The binder covered a largely helical face of the target, a GIY-YIG domain-containing protein from Alteromonadaceae. This surface, which took in neighbouring loops, mixed nonpolar side chains with polar and charged ones. The binder was a 124-residue nanobody, numbered sequentially along its chain.

Target sequence: MAKSITAKGGNTHQRNTNNHWYLYLVENKLGQIYTGITTDPLRRIAQHRGELAGGAKALKGKAPLSYRAIFEVENKSQAAKLECAVKRLSRQQKNAIISKGKLGERHCIKTQFQSKTA

Starting binder: QVQLVESGGGLVQAGGSLKVSCAASGRSISLYSVAWFRQAPGKEREFVSGINVFDFTKYADSVKGRFTISRDNTKNTVSLQMDSLKPEDTAVYYCAASPDMAKVSEDPSEYQYWGQGTQVTVSS

The two are predicted to dock like this:
């Protein structure tokens, strides 16, 4: 029972829904767009920022990093297929996904993973 | 396995408009890149237009500005609106689908699923 929720860092809650998958687009300080998938966008961007181990080498040293889009995907298999397809899109096409806030019929939910500052 | 059926072909005067539709069954059209090809008598099949899973489109130069491809996943269809038709647009129009979600290929051999075609005839 006491699996650490470590989550520890977590502070988050019980909304701990297993195996939700997300496809995301991260922009680095040079304006380049990185495509990835994860089950936990908050942890993933902390890894990419170097705040936790495991970030992508392509993003190392390129903070500030921001999510420009996040989309929920039904499962890991679909997320992997979409990641591969989105990585093959041009920069202009990735920018269009970001500006429209849509990936096919999926709507961007990045605001669910951003802190609001007052 | 997706099955594709085209409809909407017919006879139209030059300068007129026509819409052809590609209805999918068996699987959702949202899983595929879809393209229209056409074939006139005695000619090879040529690319007309395509749309990927993310609604990015491609057009042959000969139809740009006159034809518009669209996808309606709710109706499970892909359509081609053809305006300002010319006699050289006369052909059998085929829809084709590929499981490659991103690439809209102009090469017919890259498409695994094909409809039977619908005839479009443009009279002068």
């Amino acid at each position: 029972m006491a699996k650490s929720i470590t989550a520890k860092g977590g502070n988050t809650h019980q909304r701990n829904t297993n195996n939700h998958w997300y496809l995301y687009l991260v922009e680095n300080k040079l304006g380049q767009i990185y495509t990835g998938i994860t089950t936990d966008p908050l942890r993933r961007i902390a890894q990419h920022r170097g705040e936790l181990a495991g970030g992508a080498k392509a993003l190392k040293g390129k903070a500030p990093l921001s999510y420009r889009a996040i989309f929920e995907v039904e499962n890991k298999s679909q997320a992997a297929k979409l990641e591969c397809a989105v990585k093959r899109l041009s920069r202009q096409q990735k920018n269009a996904i970001i500006s429209k806030g849509k990936l096919g019929e999926r709507h961007c939910i990045k605001t669910q993973f951003q802190s609001k500052t007052a | 396995q997706v099955q594709l059926v085209e409809s909407g072909g017919g006879l139209v005067q030059a300068g007129g408009s026509l819409k052809v539709s590609c209805a999918a069954s068996g699987r959702s059209i949202s899983l595929y890149s879809v393209a229209w090809f056409r074939q006139a008598p005695g000619k090879e099949r040529e690319f007309v237009s395509g749309i990927n899973v993310f609604d990015f489109t491609k057009y042959a130069d000969s139809v740009k500005g006159r034809f518009t491809i669209s996808r309606d996943n709710t109706k499970n269809t892909v359509s081609l609106q053809m305006d300002s038709l010319k006699p050289e647009d006369t052909a059998v129009y085929y829809c084709a689908a590929s499981p490659d979600m991103a690439k809209v290929s102009e090469d017919p051999s890259e498409y695994q699923y094909w409809g039977q075609g619908t005839q479009v005839t443009v009279s002068s």

All structures and effects on binding here were computed, not measured, and may be mistaken.

In the starting model, the binder's CDR2 set F54 against target L82, A85, V86, L89 and L103, and F56 against Q93, A96 and I97. From CDR3, D100 formed a salt bridge with target R88, while M101 and A102 rested on A85. Framework N73 hydrogen-bonded to target E105.

## Candidate 1: position 102

A102R, in CDR3, ranked far worse than the start. The alanine's methyl group had rested on target A85, and with arginine the binder could not be placed reliably. A long, positive side chain probably lacked room there, close to target R88.

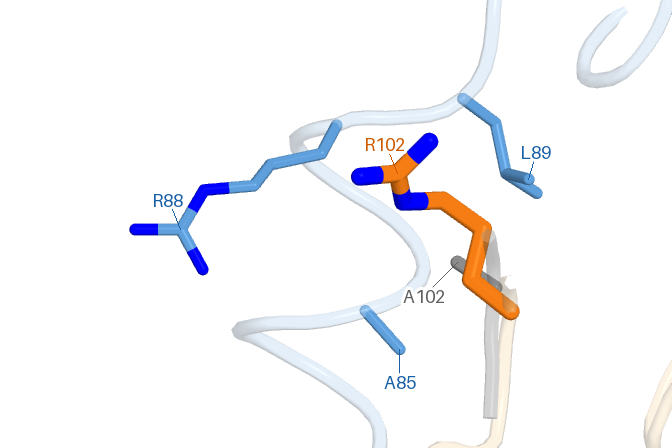
A102R near target A85, R88 and L89, with the old side chain gray, the new one orange and target residues blue. Throughout, dashed lines are the polar contacts of just the one model drawn; the text counts only contacts that most of the models share.

## Candidate 2: positions 55 and 99

D55G in CDR2 and P99R in CDR3 together ranked better, and the pair became the running best. Neither position made a lasting target contact before or after, so contacts did not explain the gain. Both changes could have altered loop flexibility, and both made the binder more positive, but their effects were not separated.

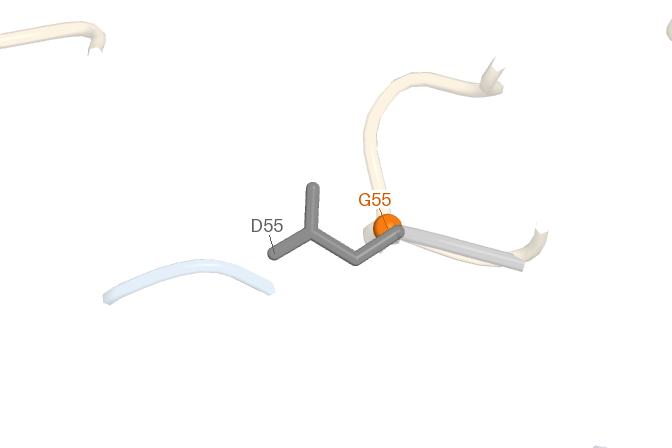
D55G, with no target residue near enough to draw.

## Candidate 3: position 58

With K58N in CDR2, the ranking stayed about level, and the change was not kept. Neither lysine nor asparagine engaged the target. Binder F56 lost a contact it had in the running best, with target L89, at no evident cost.

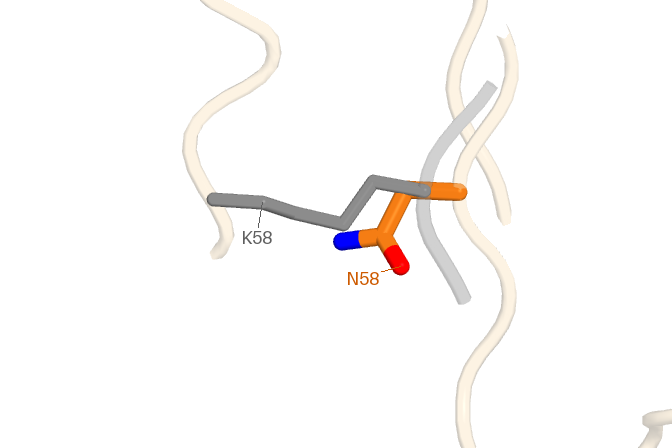
K58N, with no target residue within drawing range.

## Candidate 4: position 102

A102G ranked worse and was dropped. Where alanine had sat against target A85, glycine only grazed A85 and L89. Taken with the arginine result, this suggested a space suited to a small side chain, which glycine left unfilled.

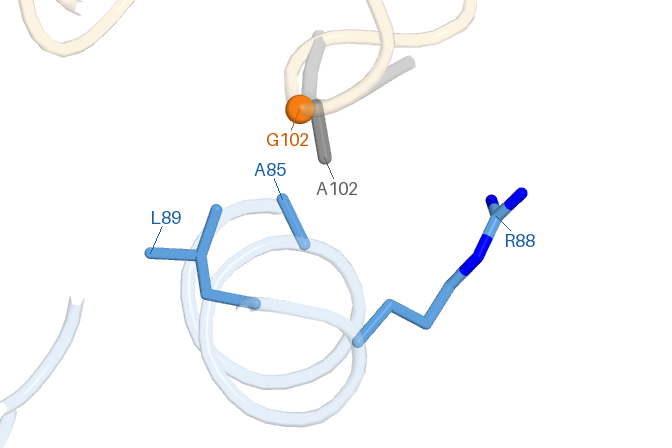
A102G beside target A85, R88 and L89.

## Candidate 5: positions 54 and 56

The CDR2 pair F54Q and F56Y ranked far worse, leaving no dependable model of the complex. Binder F54 had lain among target L82, A85, V86, L89 and L103, and F56 against L89, Q93, A96 and I97. Both changes brought polar groups to mostly nonpolar surface, a plausible cost that could not be assigned to either alone.

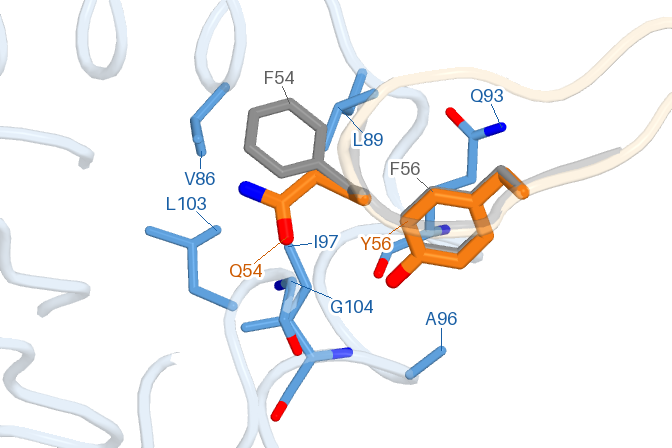
F54Q and F56Y laid onto the earlier pose, with target V86, L89, Q93, A96, I97, L103 and G104.

## Candidate 6: positions 54 and 102

Combining F54Y with A102G gave a candidate that ranked far worse, and its placement was uncertain. Both original side chains had touched target A85, with F54 also covering the surrounding hydrophobic patch. Glycine alone had done less harm, which suggested that the tyrosine added to the damage.

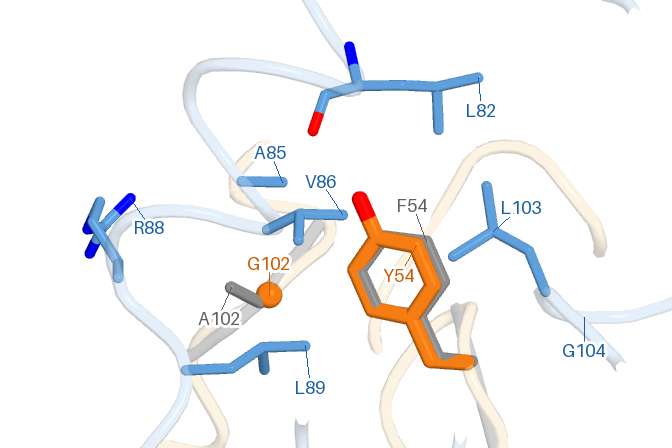
F54Y and A102G laid onto the earlier pose, among target residues including L82, A85, V86 and L89.

## Candidate 7: position 110

E110R, in CDR3, ranked better and joined D55G and P99R in the running best. Neither side chain had a steady partner on the target. The charge reversal may have acted on the loop's shape or at longer range, but the contacts offered no explanation.

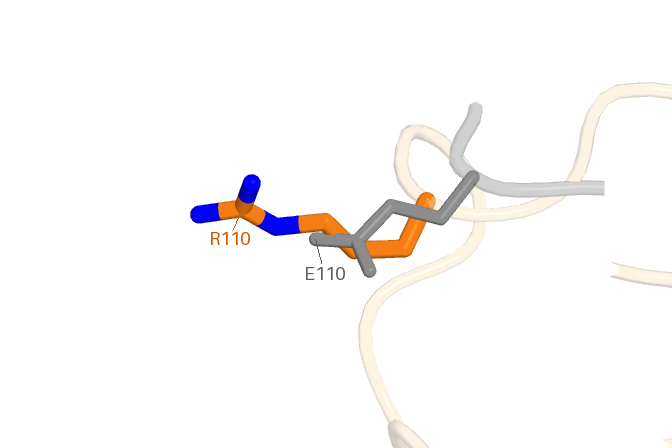
E110R, with no target residue close enough to show.

## Candidate 8: position 54

On its own, F54S ranked far worse, and no trustworthy binding arrangement emerged. Small, polar serine presumably could not replace the ring that had spanned target L82, A85, V86, L89 and L103.

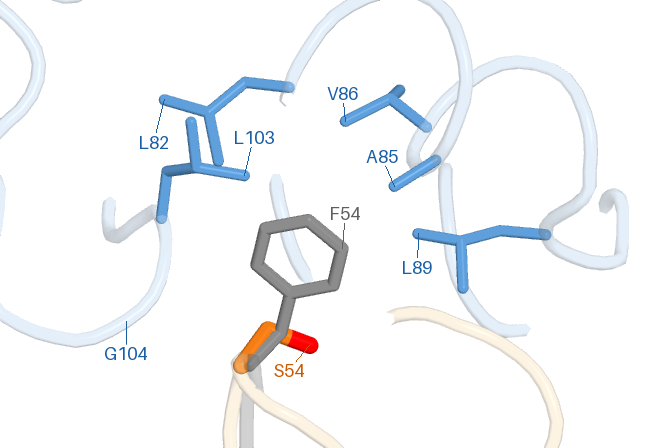
F54S laid onto the earlier pose, facing target L82, A85, V86, L89, L103 and G104.

## Candidate 9: position 52

Changing CDR2 by N52L made the design rank far worse, with its position on the target unresolved. The asparagine had only brushed target L89, too little contact to account for the loss. It may have supported the turn carrying binder F54 and F56, since asparagine can form hydrogen bonds that leucine's side chain cannot.

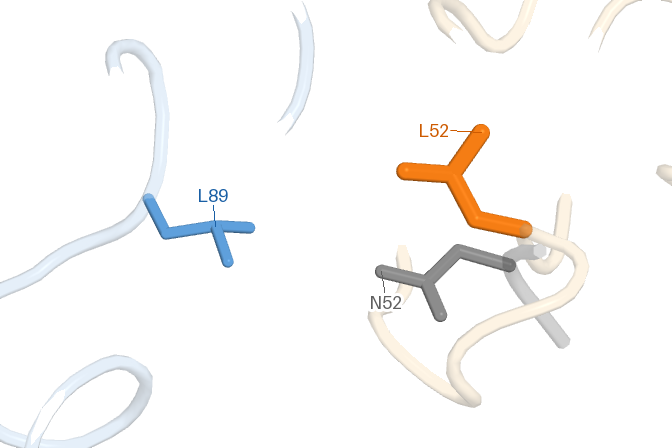
N52L next to target L89.

## Candidate 10: positions 54 and 56

F54M with F56Q ranked far worse, and the model settled on no clear placement. Methionine kept position 54 nonpolar but lacked the flat ring that had covered the patch around target V86. Glutamine replaced the other ring, against Q93, A96 and I97, with a polar amide. Either could have been responsible.

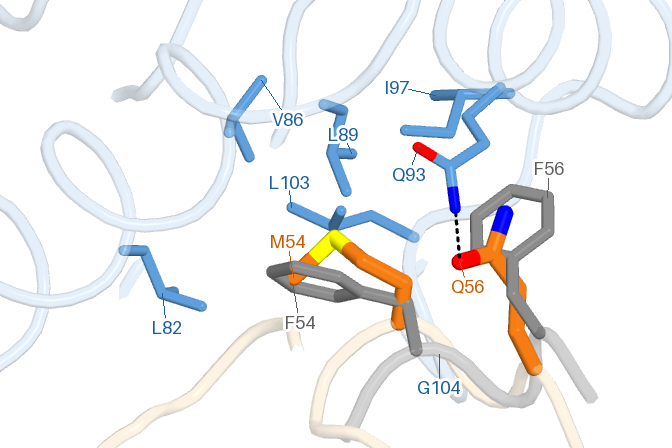
F54M and F56Q with target L82, V86, L89, Q93, I97, L103 and G104.

## Candidate 11: positions 54 and 56

The candidate carrying F54V and F56L ranked far worse and could not be positioned with confidence. Both replacements were hydrophobic, but smaller than phenylalanine and not aromatic. Nonpolar character alone was apparently not enough to cover the surface from target L82 to I97 and L103.

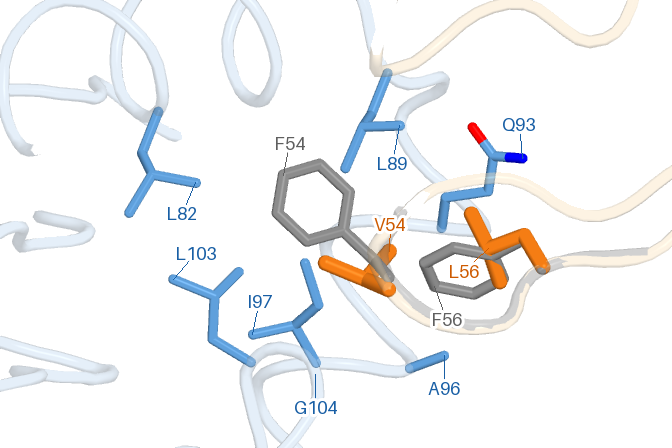
F54V and F56L laid onto the earlier pose, with target L82, L89, Q93, A96, I97, L103 and G104.

## Candidate 12: positions 56 and 100

F56P in CDR2 and D100N in CDR3 together ranked far worse. Proline gave up the contacts with target Q93, A96 and I97, and neutral asparagine lost the salt bridge to R88. The binder shifted, separating its F54 from target L82 and its A102 from A85. Binder L31 now lay against target Q78, and hydrogen bonds involving backbone linked F54 to G104 and N73 to E105, but these evidently did not compensate.

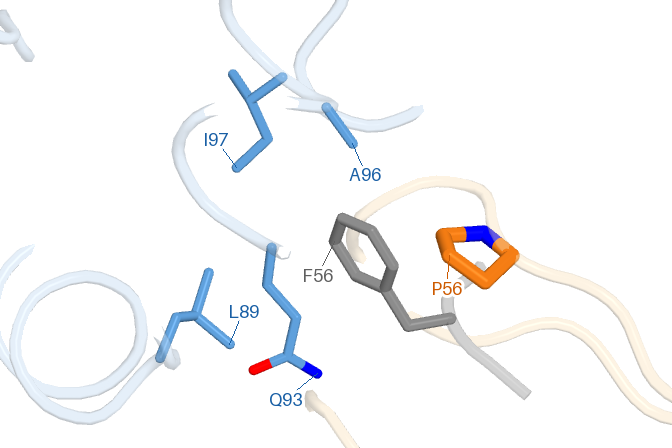
F56P near target L89, Q93, A96 and I97.

## Candidate 13: position 56

F56L alone ranked far worse and left the complex poorly defined. This isolated position 56: even with binder F54 intact, leucine did not stand in for the ring against target Q93, A96 and I97. Phenylalanine's reach and broad face probably mattered.

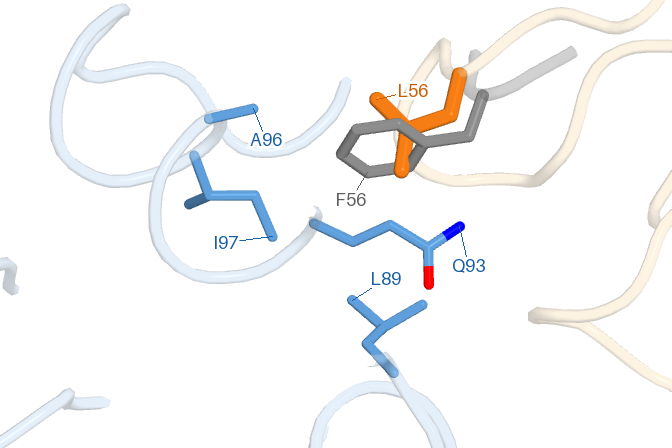
F56L opposite target L89, Q93, A96 and I97.

## Candidate 14: position 54

As a single change, F54Y ranked far worse, with no reliable placement. Tyrosine kept the ring and added only a hydroxyl. The patch of target L82, A85, V86, L89 and L103 probably offered that group too little room or no hydrogen-bond partner.

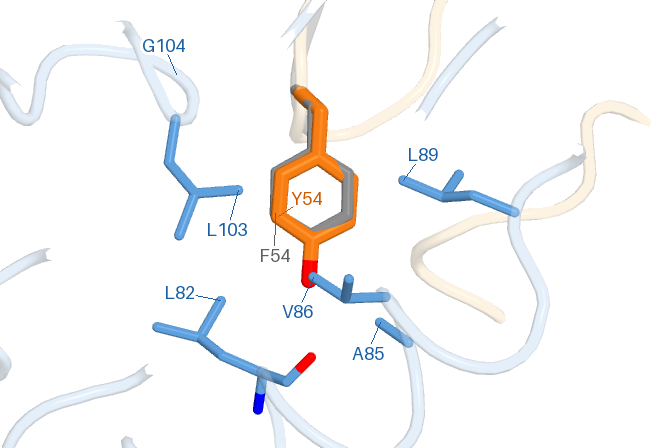
F54Y laid onto the earlier pose, by target L82, A85, V86, L89, L103 and G104.

## Candidate 15: position 31

L31N, in CDR1, ranked better and was carried into the running best. Leucine had made only glancing contact with target Q78, whereas asparagine hydrogen-bonded to it. Matching one amide with another at this polar edge likely explained the gain.

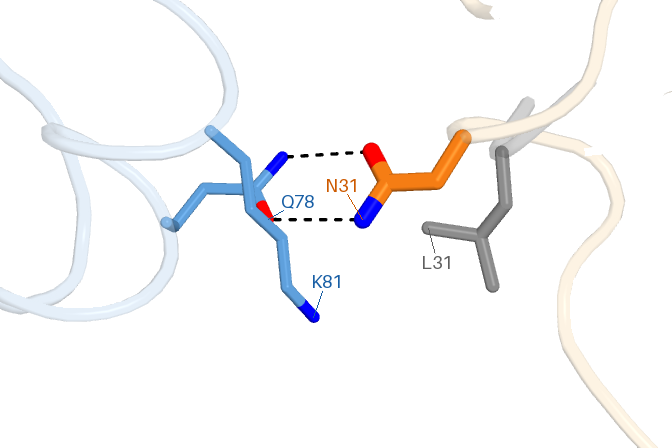
L31N with target Q78 and K81.

## Candidate 16: positions 53 and 100

V53I in CDR2, paired with D100Y in CDR3, ranked far worse and was not kept. Isoleucine, like valine, only skimmed target L82 and G104. Tyrosine traded the salt bridge with R88 for packing against K81 and L82. Binder R99 came close to the like-charged target K81, M101 lost its contact with K81, and N31 lost its bond to Q78. These differences pointed toward D100Y, though it was not tested alone.

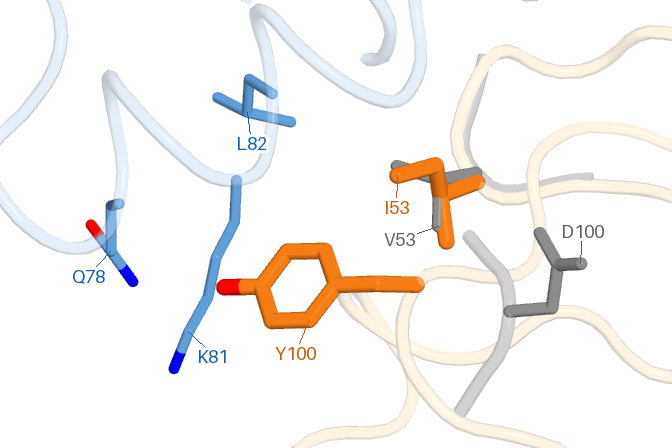
D100Y and V53I near target Q78, K81 and L82, with the old binder laid onto the new pose.

## The resulting design

The best design overall was candidate 15, carrying L31N, D55G, P99R and E110R. It ranked far better than the start, and its interface was predicted with confidence.

Final binder: QVQLVESGGGLVQAGGSLKVSCAASGRSISNYSVAWFRQAPGKEREFVSGINVFGFTKYADSVKGRFTISRDNTKNTVSLQMDSLKPEDTAVYYCAASRDMAKVSEDPSRYQYWGQGTQVTVSS

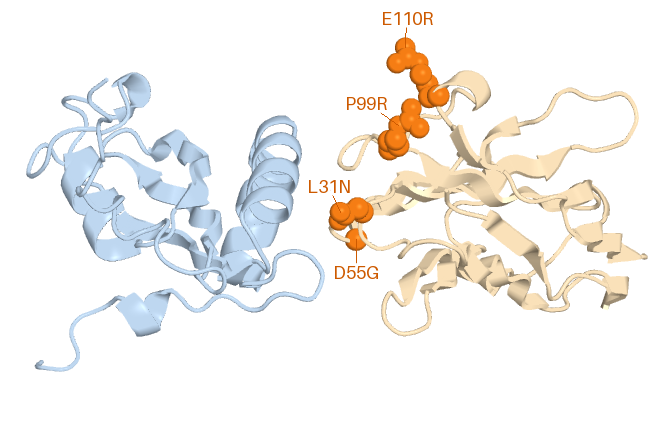
The final complex, with the target pale blue, the binder pale orange and the changed side chains as orange spheres.

## What the target wanted

The predictions favored phenylalanine at both binder 54 and 56, the first on target L82, A85, V86, L89 and L103, the second on Q93, A96 and I97. Around this core, they favored alanine at 102 against A85 and asparagine at 31, hydrogen-bonding to Q78. Aspartate at 100 paired with R88 and appeared worth keeping, although it was only ever changed alongside another residue. M101 lay against K81 and was untested. The pair G55 and R99, and separately R110, helped without steady target contacts.

The computed results argued against smaller or more polar side chains at 54 and 56, including even tyrosine at 54. They also disfavored arginine or glycine at 102, and leucine in place of the lightly contacting N52.